# Substitutions in a nanobody directed at an archaeal alpha/beta hydrolase

The target was an alpha/beta superfamily hydrolase from Natrarchaeobaculum sulfurireducens, possibly a single domain of that protein. The binder was a nanobody of 115 residues. All structures and binding outcomes described here were computed rather than measured.

Target sequence: MGYFGSSTGAAAALRAATHLQDDVAAVVSRGGRVDLASEVLEDVRAKTLFVVGGADSQVLALNREAAMRLSCEHDVHVVKDAGHRFEGPGELEEVADVATTWFAEAMT

Starting nanobody: QVQLVESGGGLVQAGGSLRLSCAASGFTVSTYPMAWYRQAPGKEREWVAAILYLSGSTKYADSVKGRFTISRDNAKNTVYLQMNSLKPEDTAVYYCYVVLYRAYWGQGTQVTVSA

Residues are numbered sequentially along each chain, without an antibody numbering scheme. The site on the target comprised a helix carrying Ala61, Arg64, Glu65, Ala67, Met68 and Arg69, the loop at Leu70, a strand from His74 to Val78, and Glu42 of another helix. In the starting model, the nanobody's CDR1 and CDR2 faced the main helix, CDR3 spanned helix and strand, and framework residues Tyr37 and Trp47 met the helix's end.

Each variant was built on, and compared with, the best design so far, called the reference. Substitutions always refer to the nanobody.

## 1. P33N and V99F

Together, P33N in CDR1 and V99F in CDR3 reduced predicted binding. Pro33 had packed against the target's Arg64, Glu65 and Met68, and Val99 against Arg64, Met68 and Val76. The nanobody now bound in a different pose, with Asn33 hydrogen bonding to the backbone of Ala67 and Leu70, and Phe99 lying against Glu42 and Arg69. Either substitution could have caused the move.

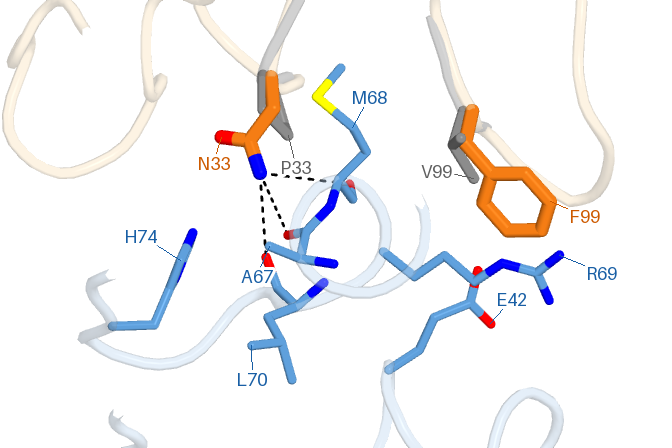
P33N and V99F near target Glu42, Ala67, Met68, Arg69 and Leu70, with the old binder laid onto the new pose, old side chains gray, new ones orange and target residues blue. Dashes in these pictures mark polar contacts in a single prediction; a bond that most other predictions lack is treated as absent in the text.

## 2. Y32Q

Y32Q in CDR1 left predicted binding essentially unchanged. Tyr32 had rested on the target's Arg64, which glutamine only grazed, suggesting that the ring contributed little.

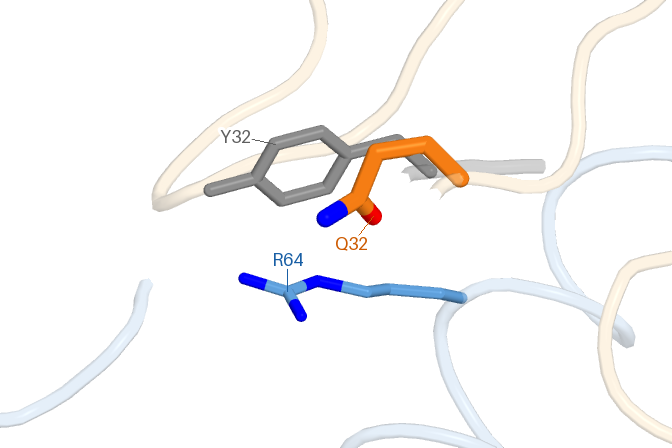
Y32Q beside target Arg64.

## 3. Y32F and L52T

The variant combining Y32F with L52T in CDR2 performed much like the reference in silico. Phe32 retained the packing on the target's Arg64, while Thr52 had little of leucine's contact with Glu65. Nanobody residues 53 and 54 lost their backbone hydrogen bonds to Glu65, and Lys59 approached the target's like-charged Arg69, at no evident net cost.

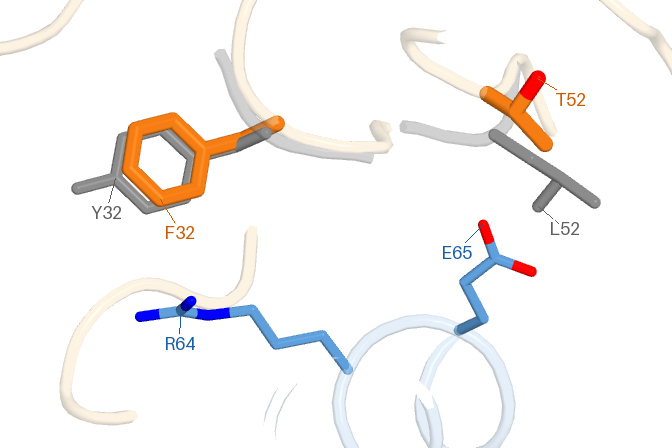
L52T and Y32F with target Arg64 and Glu65.

## 4. L52S and L100I

With L52S and the CDR3 substitution L100I, the modelled interface improved. Where leucine had only packed against the target's Glu65, Ser52 formed a hydrogen bond, a natural pairing of hydroxyl and carboxylate. Ile100 kept the backbone bond to Arg64. The backbone bonds from residues 53 and 54 were again lost, and Lys59 again neared Arg69. The serine offered a plausible explanation, although neither substitution was tested alone. Both were carried forward.

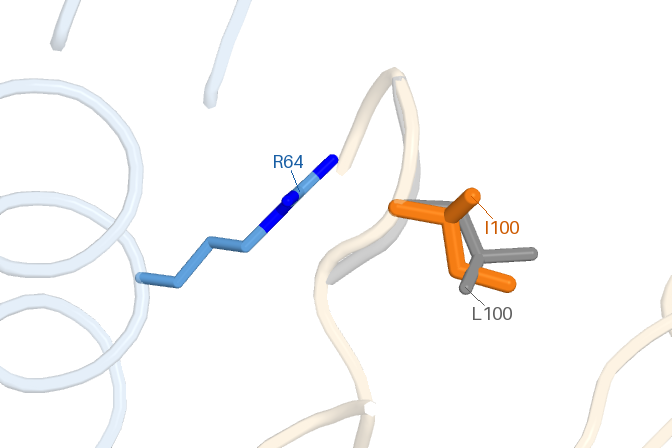
L100I beside target Arg64.

## 5. P33Y and A103R

Predicted binding fell sharply with P33Y and the CDR3 substitution A103R, and no reliable pose emerged. Pro33 had fitted against the target's helix, and Ala103 against Asp75 of the strand. Both replacements were much larger, so crowding at either place was possible.

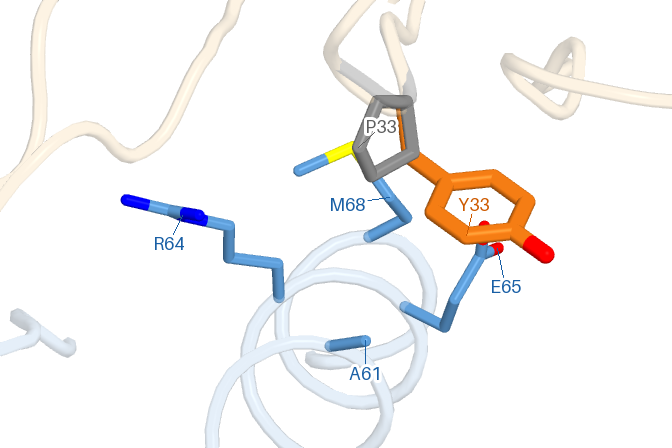
P33Y near target Ala61, Arg64, Glu65 and Met68, with the variant laid onto the earlier design's pose.

## 6. Y97H

Y97H in CDR3 underperformed in silico by a wide margin. Tyr97 had packed against the target's Ala67, Met68 and His74 and hydrogen bonded to His74. Histidine kept that bond and the Met68 contact but lost the other packing, while the nanobody's Tyr53 regained its backbone bond to Glu65. The coverage of the larger ring therefore seemed important.

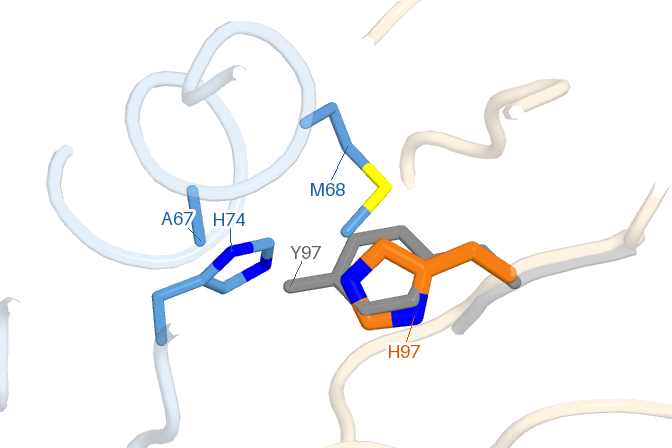
Y97H with target Ala67, Met68 and His74.

## 7. A103S

A103S improved predicted binding. Serine preserved alanine's packing and backbone hydrogen bond with the target's Asp75 and added a side-chain hydrogen bond to the same residue. The nanobody's Lys59 also came to pack against Arg69. The gain probably came from giving the carboxylate a partner with little added bulk, and this variant became the reference.

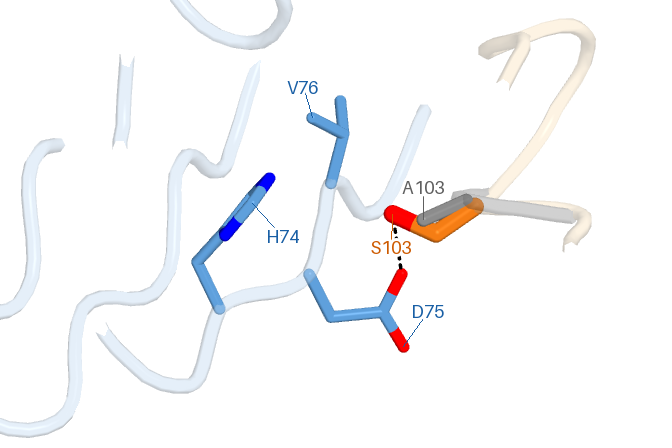
A103S with target His74, Asp75 and Val76.

## 8. S52K and S103N

The modelled interface deteriorated markedly when S52K was combined with S103N. Lys52 packed against the target's Glu65 without serine's hydrogen bond. Asn103 kept the backbone bond to Asp75, but its side chain bonded to the His74 backbone instead, and the nanobody's Lys59 lost its packing on Arg69. Both serine–carboxylate pairs vanished at once, so their contributions could not be separated.

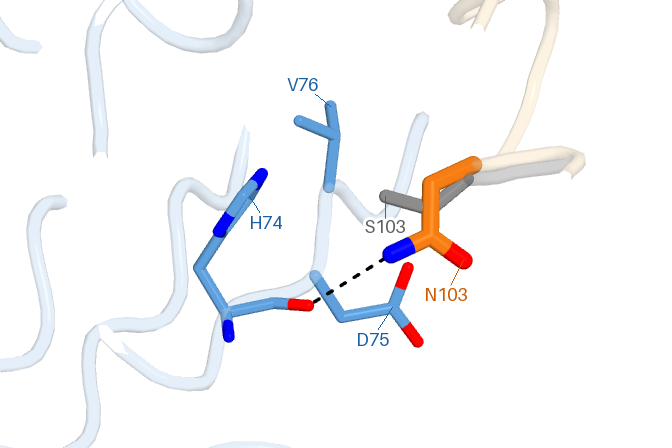
S103N with target His74, Asp75 and Val76.

## 9. V99S

V99S greatly reduced predicted binding and left the pose uncertain. Valine had lain against the target's Arg64, Met68 and Val76, between helix and strand. A small polar side chain probably could not fill this largely nonpolar space.

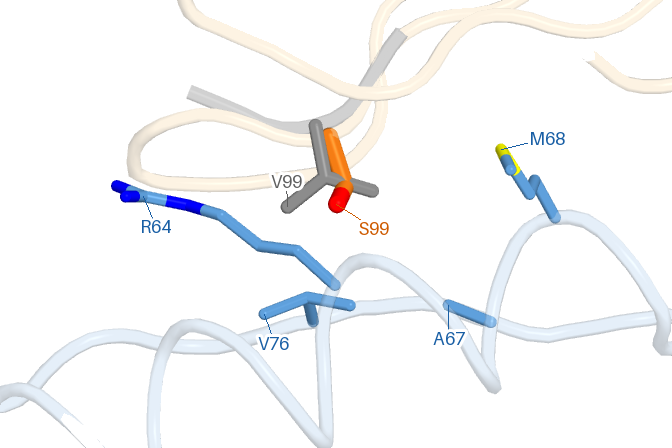
V99S with target Arg64, Ala67, Met68 and Val76.

## 10. R102F

R102F in CDR3 fell far short of the reference in silico. Arg102 had only brushed the target's Asp75 and Val76, and phenylalanine brushed Val76 alone. Such slight contacts did not explain the result, although the loss of positive charge near Asp75 may have contributed.

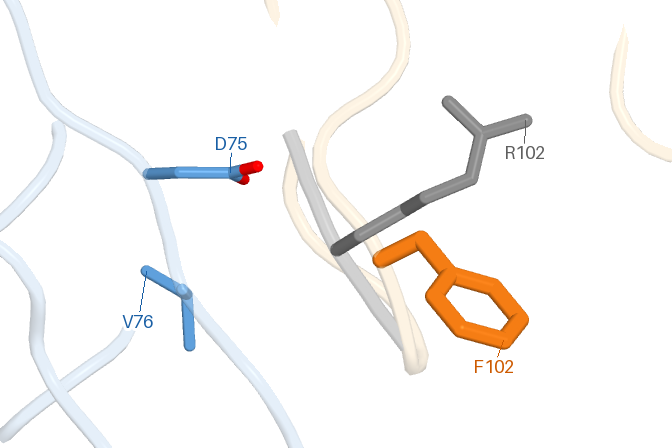
R102F near target Asp75 and Val76.

## 11. V98W

Introducing V98W in CDR3 severely reduced predicted binding, and the nanobody could not be placed with confidence. Val98 had made only marginal contact with the target's Met68. The bulky indole may have disturbed the loop between the nanobody's Tyr97 and Val99.

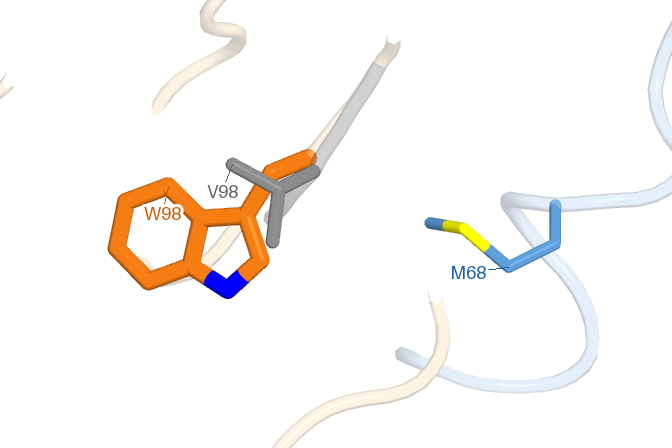
V98W near target Met68, with the variant laid onto the earlier design's pose.

## 12. L54V

Predicted binding was about the same after L54V in CDR2. Leucine had packed against the target's Glu65, which the shorter valine scarcely reached, so this packing appeared dispensable.

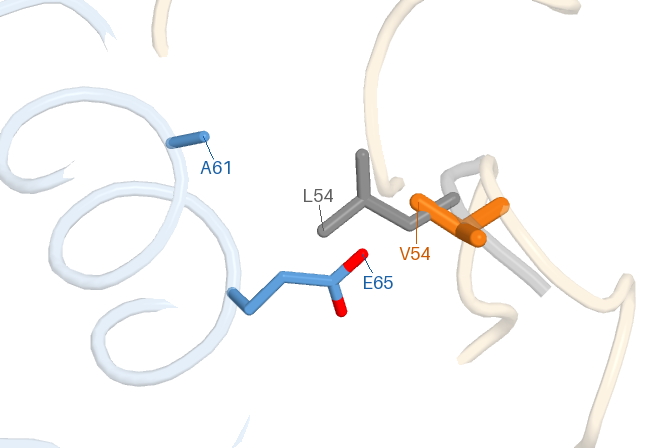
L54V near target Ala61 and Glu65.

## 13. P33H

P33H underperformed badly in silico and gave no dependable pose. It showed that replacing Pro33 could by itself disrupt the modelled complex. Proline's compact ring probably suited the close approach to the target's Arg64, Glu65 and Met68, and may also have shaped CDR1, consistent with the earlier asparagine and tyrosine variants.

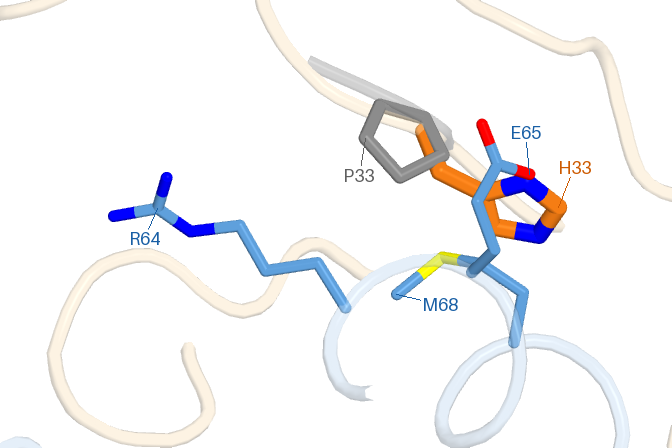
P33H near target Arg64, Glu65 and Met68, with the variant laid onto the earlier design's pose.

## 14. S52R and L54I

The pair S52R and L54I caused a large deterioration of the modelled interface. Arg52 replaced serine's hydrogen bond with packing and a salt bridge to the target's Glu65, while Ile54 had no stable target contact. Charge complementarity was thus insufficient. Together with the lysine variant, this suggested that long basic residues fitted position 52 poorly, though each came with another substitution.

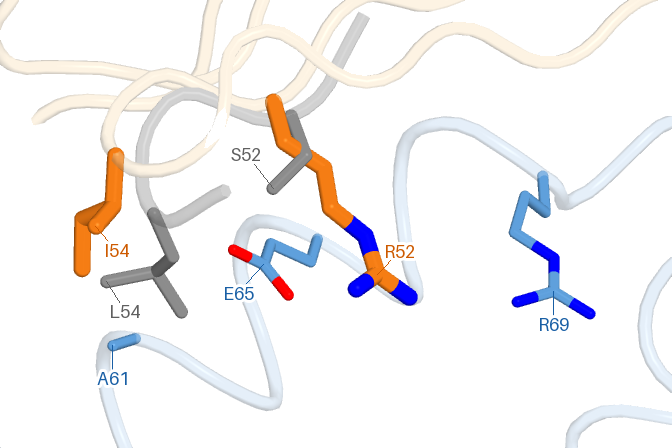
S52R and L54I with target Ala61, Glu65 and Arg69.

## 15. Y32E and V99P

Y32E with V99P gave much weaker predicted binding. Glu32 exchanged tyrosine's packing for a salt bridge to the target's Arg64. Pro99 kept the backbone bond to Arg64 and the packing on Arg64 and Met68, but touched Ala67 instead of Val76. Because position 32 had tolerated other changes, the lost strand contact or proline's backbone constraint was the likelier cause, although the new charge could not be excluded.

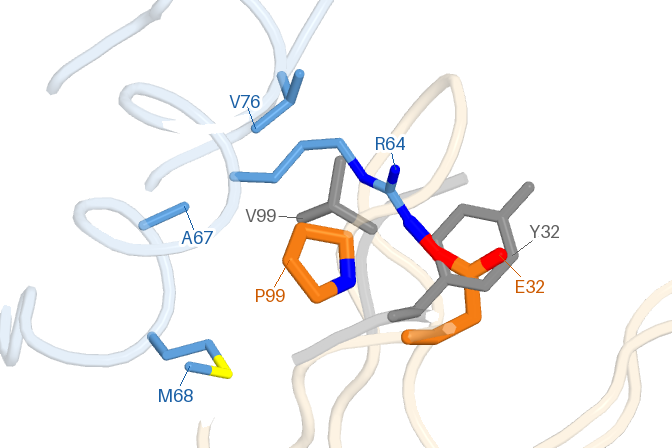
V99P and Y32E with target Arg64, Ala67, Met68 and Val76.

## 16. Y53F

Y53F in CDR2 outperformed the reference in silico. Both tyrosine and phenylalanine bonded to the target's Glu65 through the backbone, so removing the hydroxyl sacrificed no contact. The neighbouring Leu54 gained packing on the target's Ala61, perhaps reflecting a better-seated loop, but the contacts offered no fuller explanation. The substitution was retained.

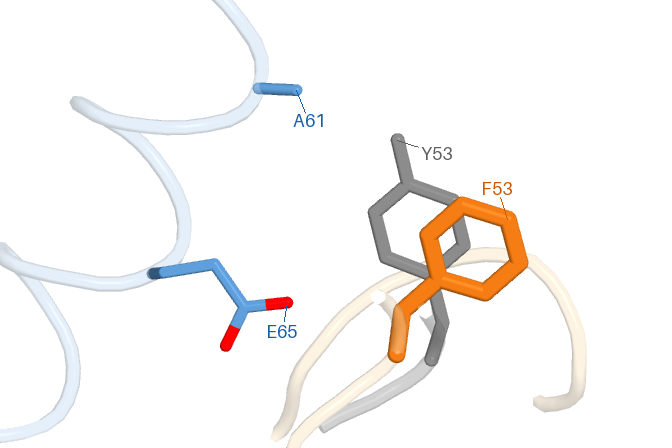
Y53F near target Ala61 and Glu65.

## 17. R102K

R102K made no appreciable difference to predicted binding. Lysine, like arginine, lay at the fringe of the target's Asp75 and Val76. Set against the phenylalanine result, this suggested a preference for a flexible, positively charged side chain.

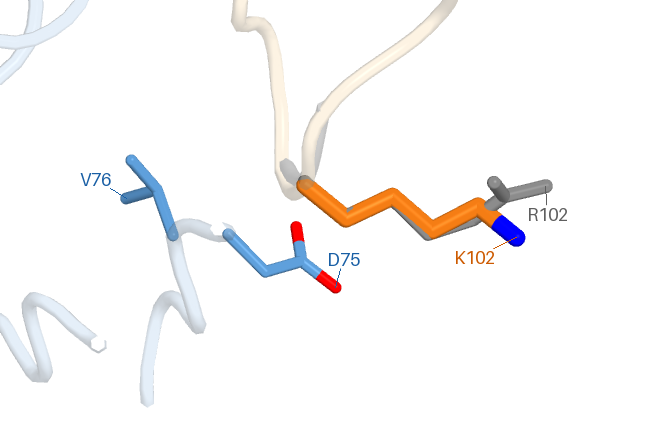
R102K near target Asp75 and Val76.

## 18. Y97D and Y101F

The CDR3 substitutions Y97D and Y101F sharply reduced predicted binding, leaving no credible pose. Aspartate removed the ring that had covered the target's Ala67, Met68 and His74. Tyr101 had bonded to Val78 backbone to backbone, which phenylalanine could in principle also do. Given the histidine result, Y97D was the likelier cause.

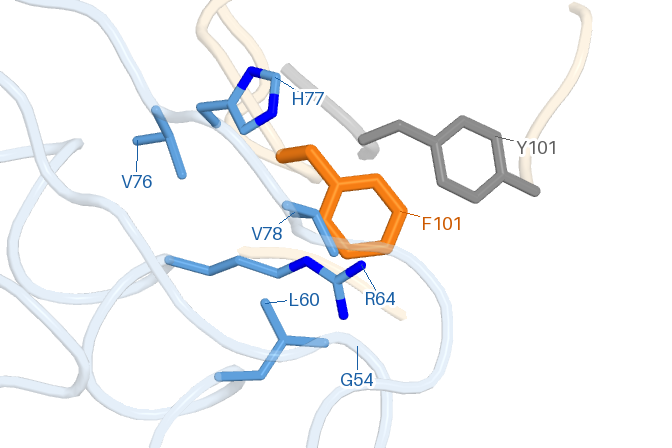
Y101F near target Arg64, Val76, His77 and Val78, with the variant laid onto the earlier design's pose.

## 19. S103P

With S103P, the modelled interface deteriorated substantially. Proline, which has neither a hydroxyl nor a backbone NH, packed against the target's Asp75 and Val76 but lost serine's hydrogen bonds to Asp75. The backbone bond between the nanobody's Tyr101 and the target's Val78 also disappeared, as did packing by Tyr37 and Lys59. Proline probably disrupted the alignment of CDR3 along the strand.

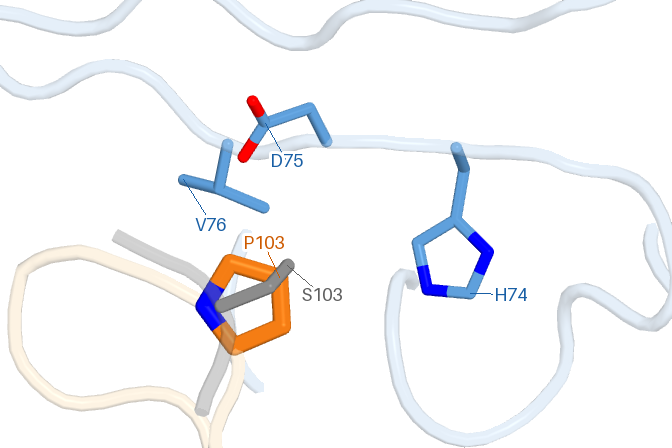
S103P with target His74, Asp75 and Val76.

## The final design and the target's preferences

The best design was variant 16, which carried L52S, Y53F, L100I and A103S. It far outperformed the starting nanobody in silico, and its interface was predicted with confidence.

Final nanobody: QVQLVESGGGLVQAGGSLRLSCAASGFTVSTYPMAWYRQAPGKEREWVAAISFLSGSTKYADSVKGRFTISRDNAKNTVYLQMNSLKPEDTAVYYCYVVIYRSYWGQGTQVTVSA

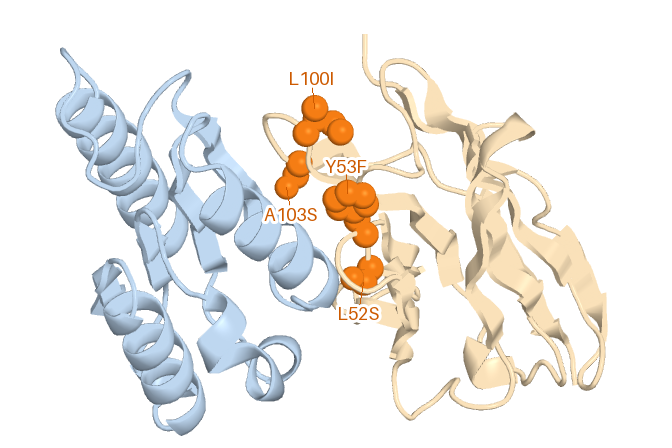
The whole final complex, with the target pale blue, the binder pale orange and side chains that differ from the start as orange spheres.

The predictions favored close, largely nonpolar packing around the target's Met68, supplied by the binder's compact Pro33, aromatic Tyr97 and branched Val99. The binder's Ala35, Tyr37, Trp47 and Ala50 completed this region but were never varied. At the acidic edges, small hydroxyl side chains were favored: Ser103 against the target's Asp75 and, less certainly, Ser52 against Glu65. CDR3 also made backbone hydrogen bonds to the target's Arg64, Asp75 and Val78. Phenylalanine was preferred to tyrosine at binder position 53, and arginine or lysine suited position 102, while positions 32 and 54 tolerated some change.

The predictions disfavored replacing Pro33, shrinking Tyr97, or introducing serine at 99, tryptophan at 98, phenylalanine at 102 or proline at 103. Variants with long basic residues at 52 also fared poorly, and neither variant that gained a salt bridge improved predicted binding. Overall, the models favored preserving the packed centre and CDR3 backbone bonds while adding small polar contacts at the edges.